Scientist: The target is CdiI, a ribonuclease toxin immunity protein from Burkholderiales: MAPMKSESTQKVDDHTVCTMTTLPFPVCGLDDPHWVVKSFLNYLYQQGALVRALDHITSRNGYAYNDEYCFFPDPSDPDPVYHFEGVAFGIEGTEEVVVTEDQCWCYVRHAANHYLQTTPSDAAVIADLLKRIDPASQL

The starting nanobody, numbered sequentially along its chain, is: QLQLVESGGGLVQAGGSLRLSCTASGSTDWMGWFRQGPGKEREFVASIEVNNGNTYYVDSVKGRFTISRDNAKNTLYLQMNSLKSEDTAVYYCAAFNIINLYLSFHWGKGTRVTVSS

Structure prediction before any mutation:
């Protein structure tokens, strides 16, 4: 076999050396008690759905994308599944975790800040969404 | 409170150039320019990440506008060349910091750019 004579081209290569988008959170082991939350936000980021999802979540509305979801308590709903404290995150048929609202917002801020590193043109939109969860003016 | 002061707007003929400036009263992680044309929503124009110097542009200004920053002066610049009537807008400086995960976002008061044909 004759050896290759030229160096490989420095192009984006779909096969091997694509510029990989770093995820908001490191790839989690199942020992992480909040891996479901991080997986959900990583998945939304990868799918280009993070900003739309955060619009719902920061309004304290549930959001679902394929088999991954989160939802908020609703004491007025007759279904007892909505009678809890915190924020629930899950993967249909696999696992559900409940975190505190403060923990939820910590993960949301982390994911949103990471999103801005790659999409700074959305900074004003993200700032408006995060104002909804700002603890300022608690009096 | 972080304050942003813009300058450099004015009236210019199509094909001309202007340079906008924005001075921040403190350190920032990110600075950028937005604009709002007559009857339009405010739109992103260009930004720079302070730590690494990475720049971003909306497609309609690529090759015509150049964003830069003087770190020592906390001053953001937008060099606008080959101006078109579509570039007529109020240009707003914007900046944010992230401290302990909290995003703090600030607008300037704006500077008007009018491009006449």
């Amino acid at each position: 076999m004759a050896p290759m004579k030229s160096e490989s081209t420095q192009k984006v290569d779909d096969h091997t050396v694509c510029t990989m988008t770093t995820l908001p959170f490191p790839v989690c082991g199942l020992d992480d008690p909040h891996w479901v939350v991080k997986s959900f936000l990583n998945y939304l980021y990868q799918q280009g759905a993070l900003v739309r999802a955060l619009d719902h979540i920061t309004s304290r509305n549930g959001y679902a994308y394929n088999d991954e979801y989160c939802f908020f308590p609703d004491p007025s709903d007759p279904d007892p599944v909505y009678h809890f404290e915190g924020v629930a995150f899950g993967i249909e048929g696999t696992e559900e975790v409940v975190v505190t609202e403060d923990q939820c917002w910590c993960y949301v801020r982390h994911a949103a800040n990471h999103y801005l590193q790659t999409t700074p043109s959305d900074a004003a939109v993200i700032a408006d969404l995060l104002k909804r969860i700002d603890p300022a003016s608690q009096l | 409170q972080l304050q942003l002061v813009e300058s450099g707007g004015g009236l210019v003929q199509a094909g001309g150039s202007l340079r906008l400036s924005c001075t921040a009263s403190g350190s920032t992680d990110w600075m950028g320019w937005f604009r709002q044309g007559p009857g339009k929503e405010r739109e992103f124009v260009a930004s720079i990440e302070v730590n690494n110097g990475n720049t971003y542009y909306v497609d309609s200004v690529k090759g015509r506008f150049t964003i830069s920053r003087d770190n020592a002066k906390n001053t953001l610049y937008l060099q606008m060349n080959s101006l078109k009537s579509e570039d007529t807008a109020v240009y707003y400086c914007a900046a944010f910091n992230i401290i302990n995960l909290y995003l703090s976002f600030h607008w300037g008061k704006g500077t008007r750019v009018t491009v006449s044909s």

Every structure and outcome here is a model's prediction, and nothing is measured. What does F105L do in the binder?

Colleague: It scores above the starting design and is carried forward. Leucine rests against the same helical target residues as phenylalanine: A123, A124 and A127. Either nonpolar side chain suits those small methyl groups. Elsewhere, binder W30 loses touch with target A123 and binder F34 with target A124, so the contacts don't explain the gain.

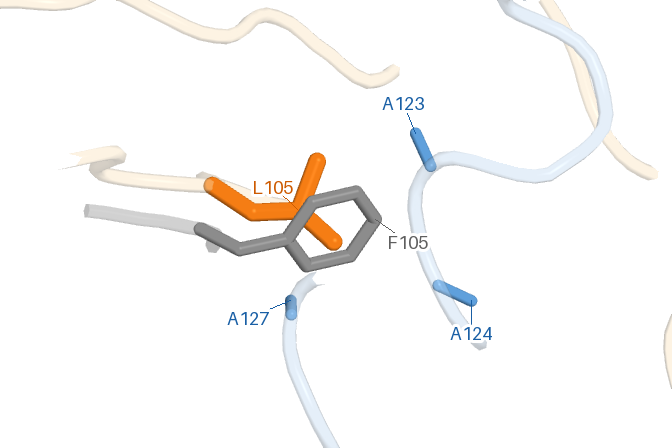
F105L beside target A123, A124 and A127, with the old side chain in gray, the new one in orange and target residues in blue. Each close-up shows one of several predicted models, with close polar atoms joined by dashes; the text counts only contacts that most of the models share.

Scientist: From there, what about Y102D together with L105Y?

Colleague: The pair is predicted to be very damaging. Beforehand, binder Y102 lies against target R109 and P135, and L105 covers the alanine patch. Afterward, the nanobody can't be placed reliably on the target. Losing a ring at 102 or adding a bulkier, more polar group at 105 could be responsible, and this mutant can't separate the two.

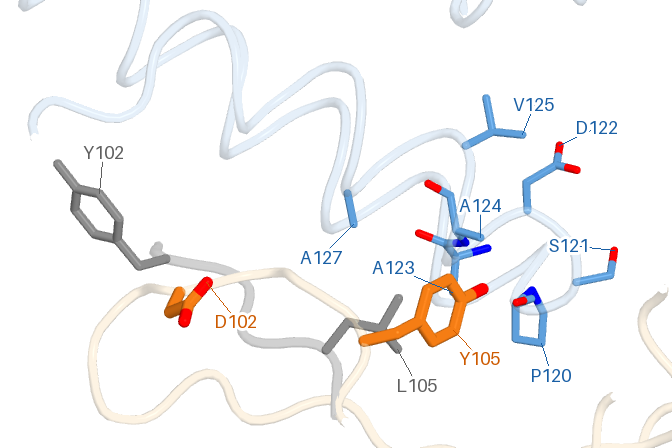
The Y102D and L105Y mutant laid onto the earlier design's pose, near target P120, S121, A123, A124 and A127.

Scientist: How does L103I fare?

Colleague: It scores far below the best design so far. Binder L103 sits among target L116, I126, A127 and L130, a hydrophobic patch on the helices, and with isoleucine no dependable complex emerges. The two side chains are the same size, but isoleucine branches next to the backbone, so shape probably matters here as well as hydrophobicity.

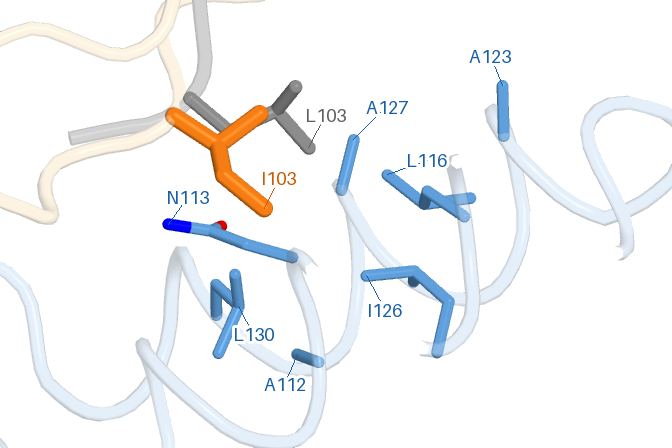
L103I among target residues including L116, I126, A127 and L130.

Scientist: And if E49N and F96Y go in together?

Colleague: They are predicted to be tolerated, with essentially no difference, and neither is kept. Binder position 49 has no steady target contact as glutamate or asparagine. At 96, tyrosine meets target L116 and A123 just as phenylalanine does. Around them, binder W30 regains target A123 and F34 regains A124, while binder L103 loses target L116 and L130, and L105 loses A123. Those shifts may cancel out, but the effect of each change alone is unknown.

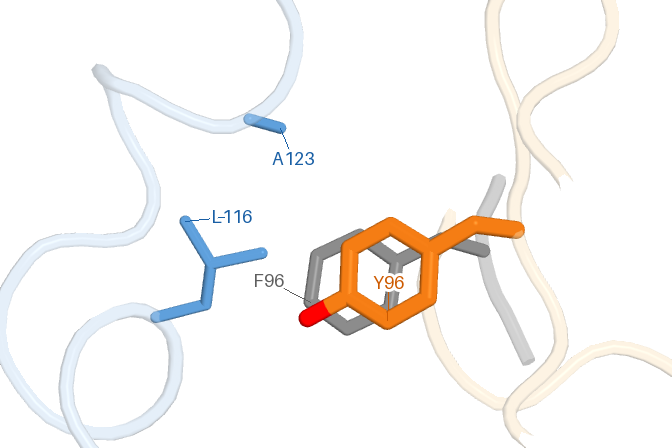
F96Y beside target L116 and A123.

Scientist: What does Y102D do by itself?

Colleague: That mutant is predicted to bind much more weakly. Tyrosine offers a broad face to target R109 and P135, whereas the short, charged aspartate leaves the binding arrangement uncertain. This change is enough to account for the poor result of the earlier pair, though it tells us nothing about L105Y alone.

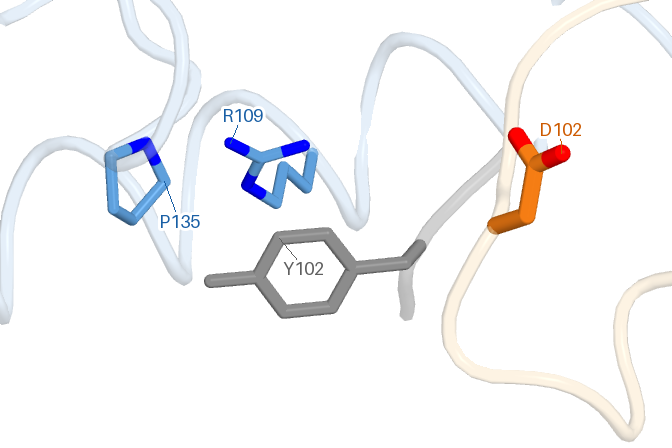
Y102D laid onto the earlier design's pose, with target R109 and P135.

Scientist: Suppose the change is W30M.

Colleague: The prediction is that it's severely damaging. In the best design so far, binder W30 leans on P120 in a target loop; with methionine, the model settles on no clear placement. Aromatic rings often stack well on proline, and a flexible methionine may be a poor substitute for that flat surface.

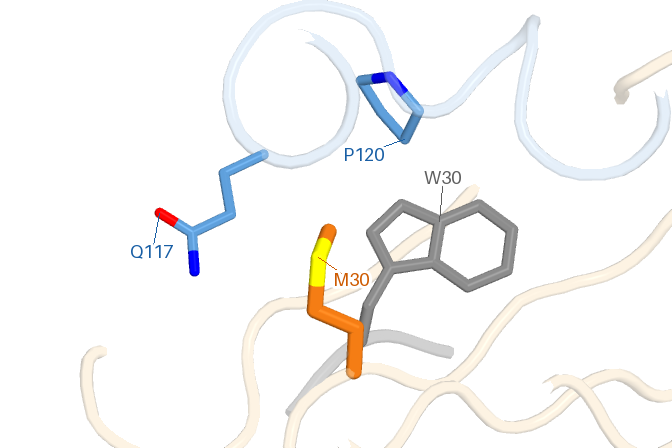
W30M near target Q117 and P120.

Scientist: What happens with E49F?

Colleague: It scores far below the best design so far. Binder E49 has no consistent partner on the target, yet phenylalanine there leaves no trustworthy bound structure, so lost contacts aren't the explanation. Since asparagine is tolerated alongside F96Y, the charge seems dispensable. Perhaps a large nonpolar ring simply doesn't fit there.

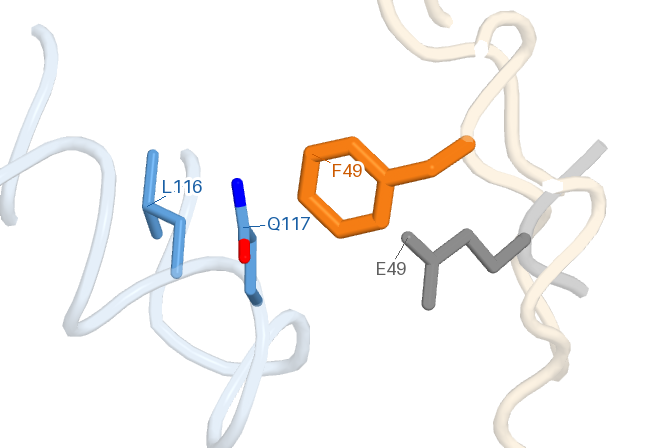
E49F with target L116 and Q117.

Scientist: And Y56F?

Colleague: This mutant is predicted to bind more tightly, so the best design so far now carries F105L and Y56F. The binder's ring lies on target P120 both before and after, and only the hydroxyl is removed. A polar group can be costly when it leaves water without finding a hydrogen-bond partner. That could apply here, although the unchanged contact doesn't establish it.

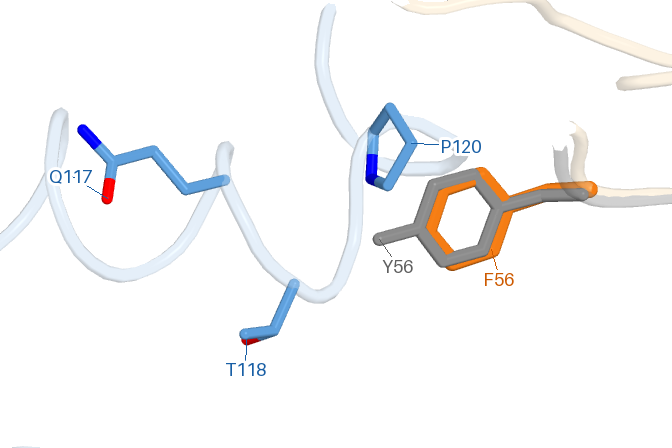
Y56F near target Q117, T118 and P120.

Scientist: On that background, how do F56I and I98L do together?

Colleague: They are predicted to be highly damaging. Binder F56 normally touches target P120, and binder I98 touches target N113, but the double mutant has no convincing docked position. Isoleucine at 56 gives up the ring against proline, while leucine at 98 moves a branch point. Either could disturb the fit, and the blame can't be assigned.

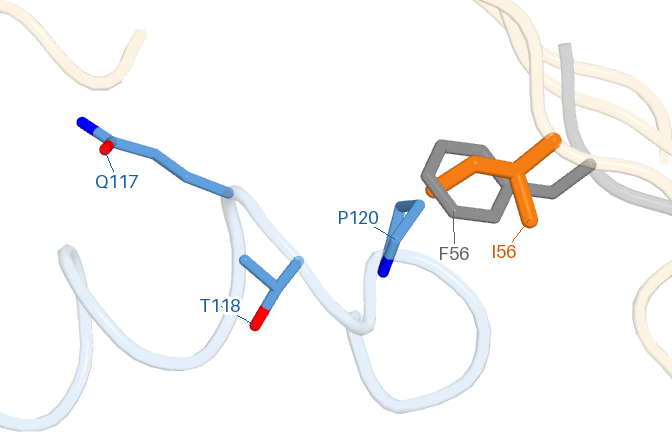
F56I near target Q117, T118 and P120.

Scientist: What about Y102E?

Colleague: It scores far below the best design so far. In place of the binder tyrosine's packing against target R109 and P135, there's no reliable interface to inspect. Glutamate reaches farther than aspartate and could in principle pair with arginine, but both acids fare badly. That suggests an opposite charge can't replace the ring.

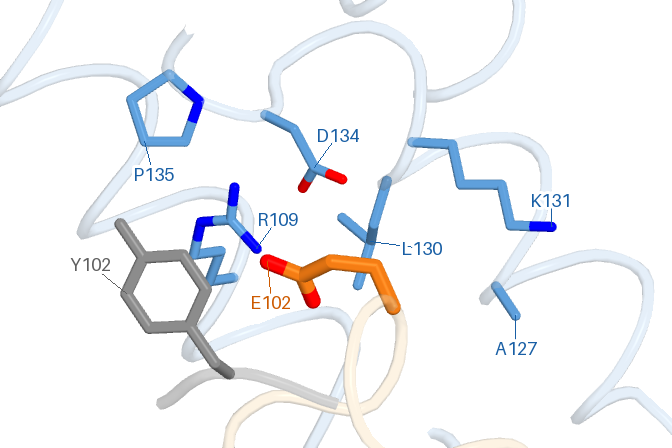
Y102E laid onto the earlier design's pose, with target residues including R109, K131, D134 and P135.

Scientist: How does F96Y combined with L105F come out?

Colleague: The combination is predicted to be advantageous, and both changes are kept alongside Y56F. Binder Y96 holds on to target L116 and A123. Binder L105 reaches only target A124 and A127 at this stage, and restoring phenylalanine adds A123. Binder W30 shifts from target P120 to A123, binder F34 picks up target A124, and binder F56 adds target S121. Meanwhile, binder L103 lets go of target L116 and I126.

Leucine at 105 scores above phenylalanine in the starting design, and F96Y is neutral when paired with E49N, so these preferences may depend on the surrounding residues. Neither change can take the credit alone.

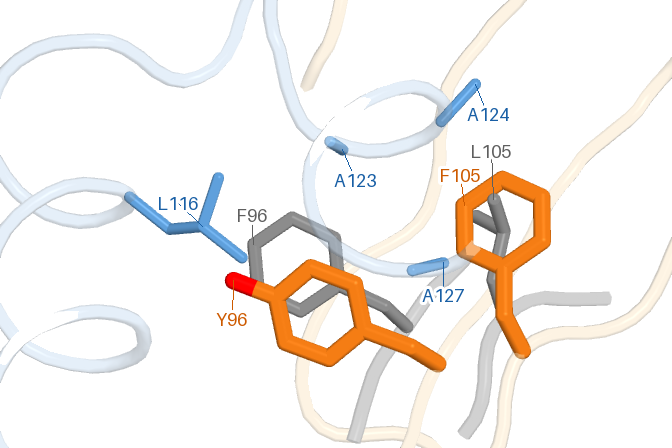
F96Y and L105F against target L116, A123, A124 and A127.

Scientist: With those in place, what does W30N do?

Colleague: It's predicted to bind more weakly, so tryptophan stays. Binder W30 now rests on target A123, while asparagine makes no lasting contact. Binder F56 also loses target S121, and although binder L103 recovers target L116 and I126, that apparently doesn't compensate. The small amide probably can't span the gap that tryptophan fills.

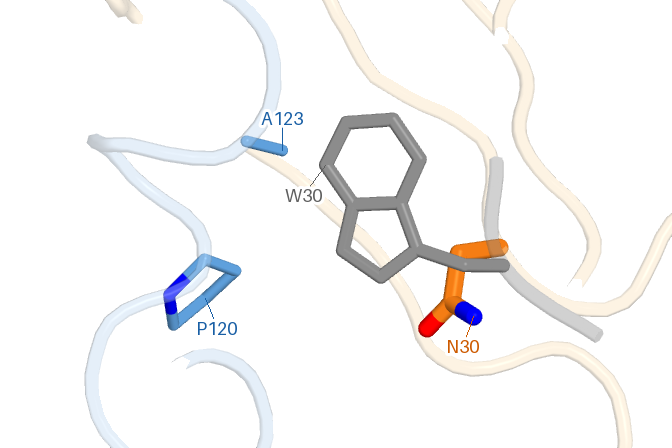
W30N near target P120 and A123.

Scientist: And L103T?

Colleague: That change is predicted to be strongly damaging. Binder L103 touches only target A127 in this design, yet with threonine the model can't position the nanobody with any confidence. Threonine is smaller and more polar, and like isoleucine it branches beside the backbone. Both results point to a need for leucine's shape.

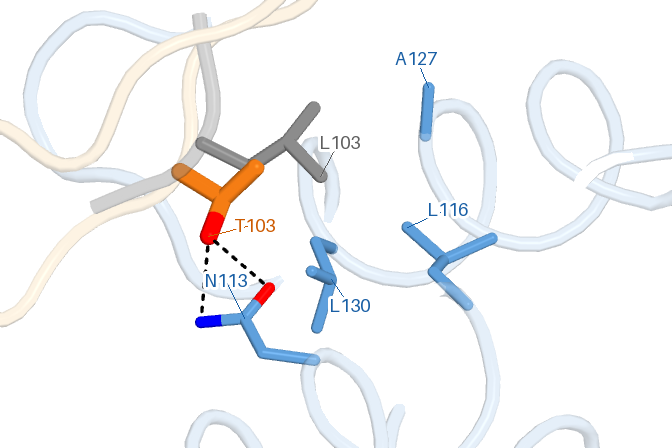
L103T with target N113, L116, A127 and L130.

Scientist: What is the outcome for W30I?

Colleague: It scores far below the best design so far. The binder tryptophan's contact with target A123 gives way to an ill-defined complex. Methionine, asparagine and isoleucine all fall short, which suggests that the large ring matters and that hydrophobicity alone is insufficient. The contacts don't reveal why asparagine is the mildest loss.

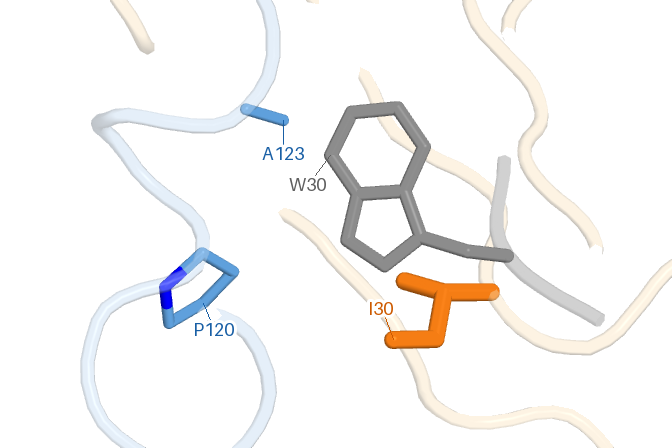
W30I near target P120 and A123.

Scientist: How about Y102S?

Colleague: The mutant is predicted to bind far more weakly. Where binder Y102 covers target R109 and P135, serine only grazes R109. Binder W30 regains target P120, but that doesn't rescue the design. Because serine is uncharged, the simplest reading of all three replacements is that they lack tyrosine's broad packing surface.

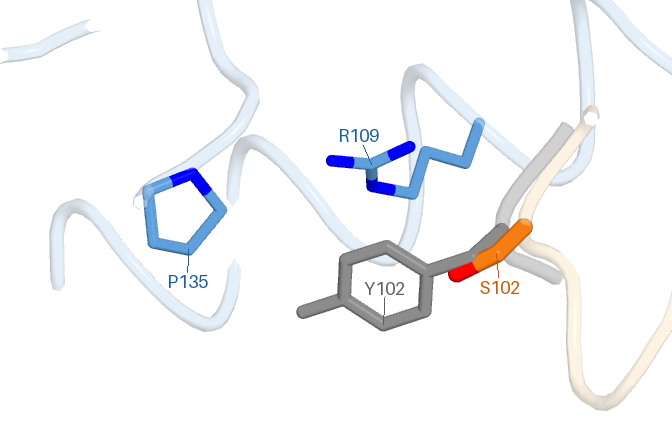
Y102S beside target R109 and P135.

Scientist: Which design is best overall?

Colleague: It's the one with Y56F and F96Y, with position 105 back at its original phenylalanine. It scores far above the start, and its interface is predicted with confidence. Its sequence is: QLQLVESGGGLVQAGGSLRLSCTASGSTDWMGWFRQGPGKEREFVASIEVNNGNTFYVDSVKGRFTISRDNAKNTLYLQMNSLKSEDTAVYYCAAYNIINLYLSFHWGKGTRVTVSS

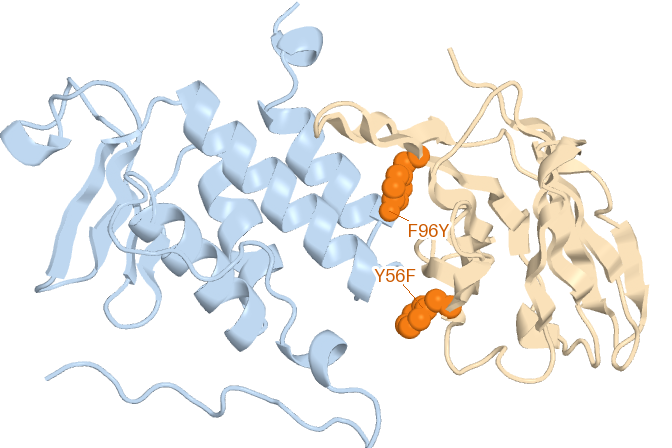
The whole final complex, with the target in pale blue, the binder in pale orange and the side chains that differ from the start as orange spheres.

Scientist: So what does this target want from a binder?

Colleague: The predictions favor aromatic and nonpolar side chains fitted closely to its helices and the loop beside them. At that loop, binder F56 covers target P120 and S121 and is preferred to tyrosine, while binder F44 also meets S121. The target's A123, A124 and A127 form a patch shared by binder W30, F34, Y96, L103, F105 and W107, with Y96 also reaching target L116. Position 105 can take leucine or phenylalanine depending on context, and the best design pairs phenylalanine with Y96.

Farther along, binder Y102 lies against target R109 and P135. Binder I98 meets target N113, and binder L101 rests on target R109 and H110 while making a backbone hydrogen bond to N113, though no mutant isolates the contribution of I98 or L101.

Above all, the predictions favor keeping tryptophan at 30, tyrosine at 102 and leucine at 103. They argue against smaller, nonaromatic side chains at 30, acids or serine at 102, branching next to the backbone at 103, and phenylalanine at 49.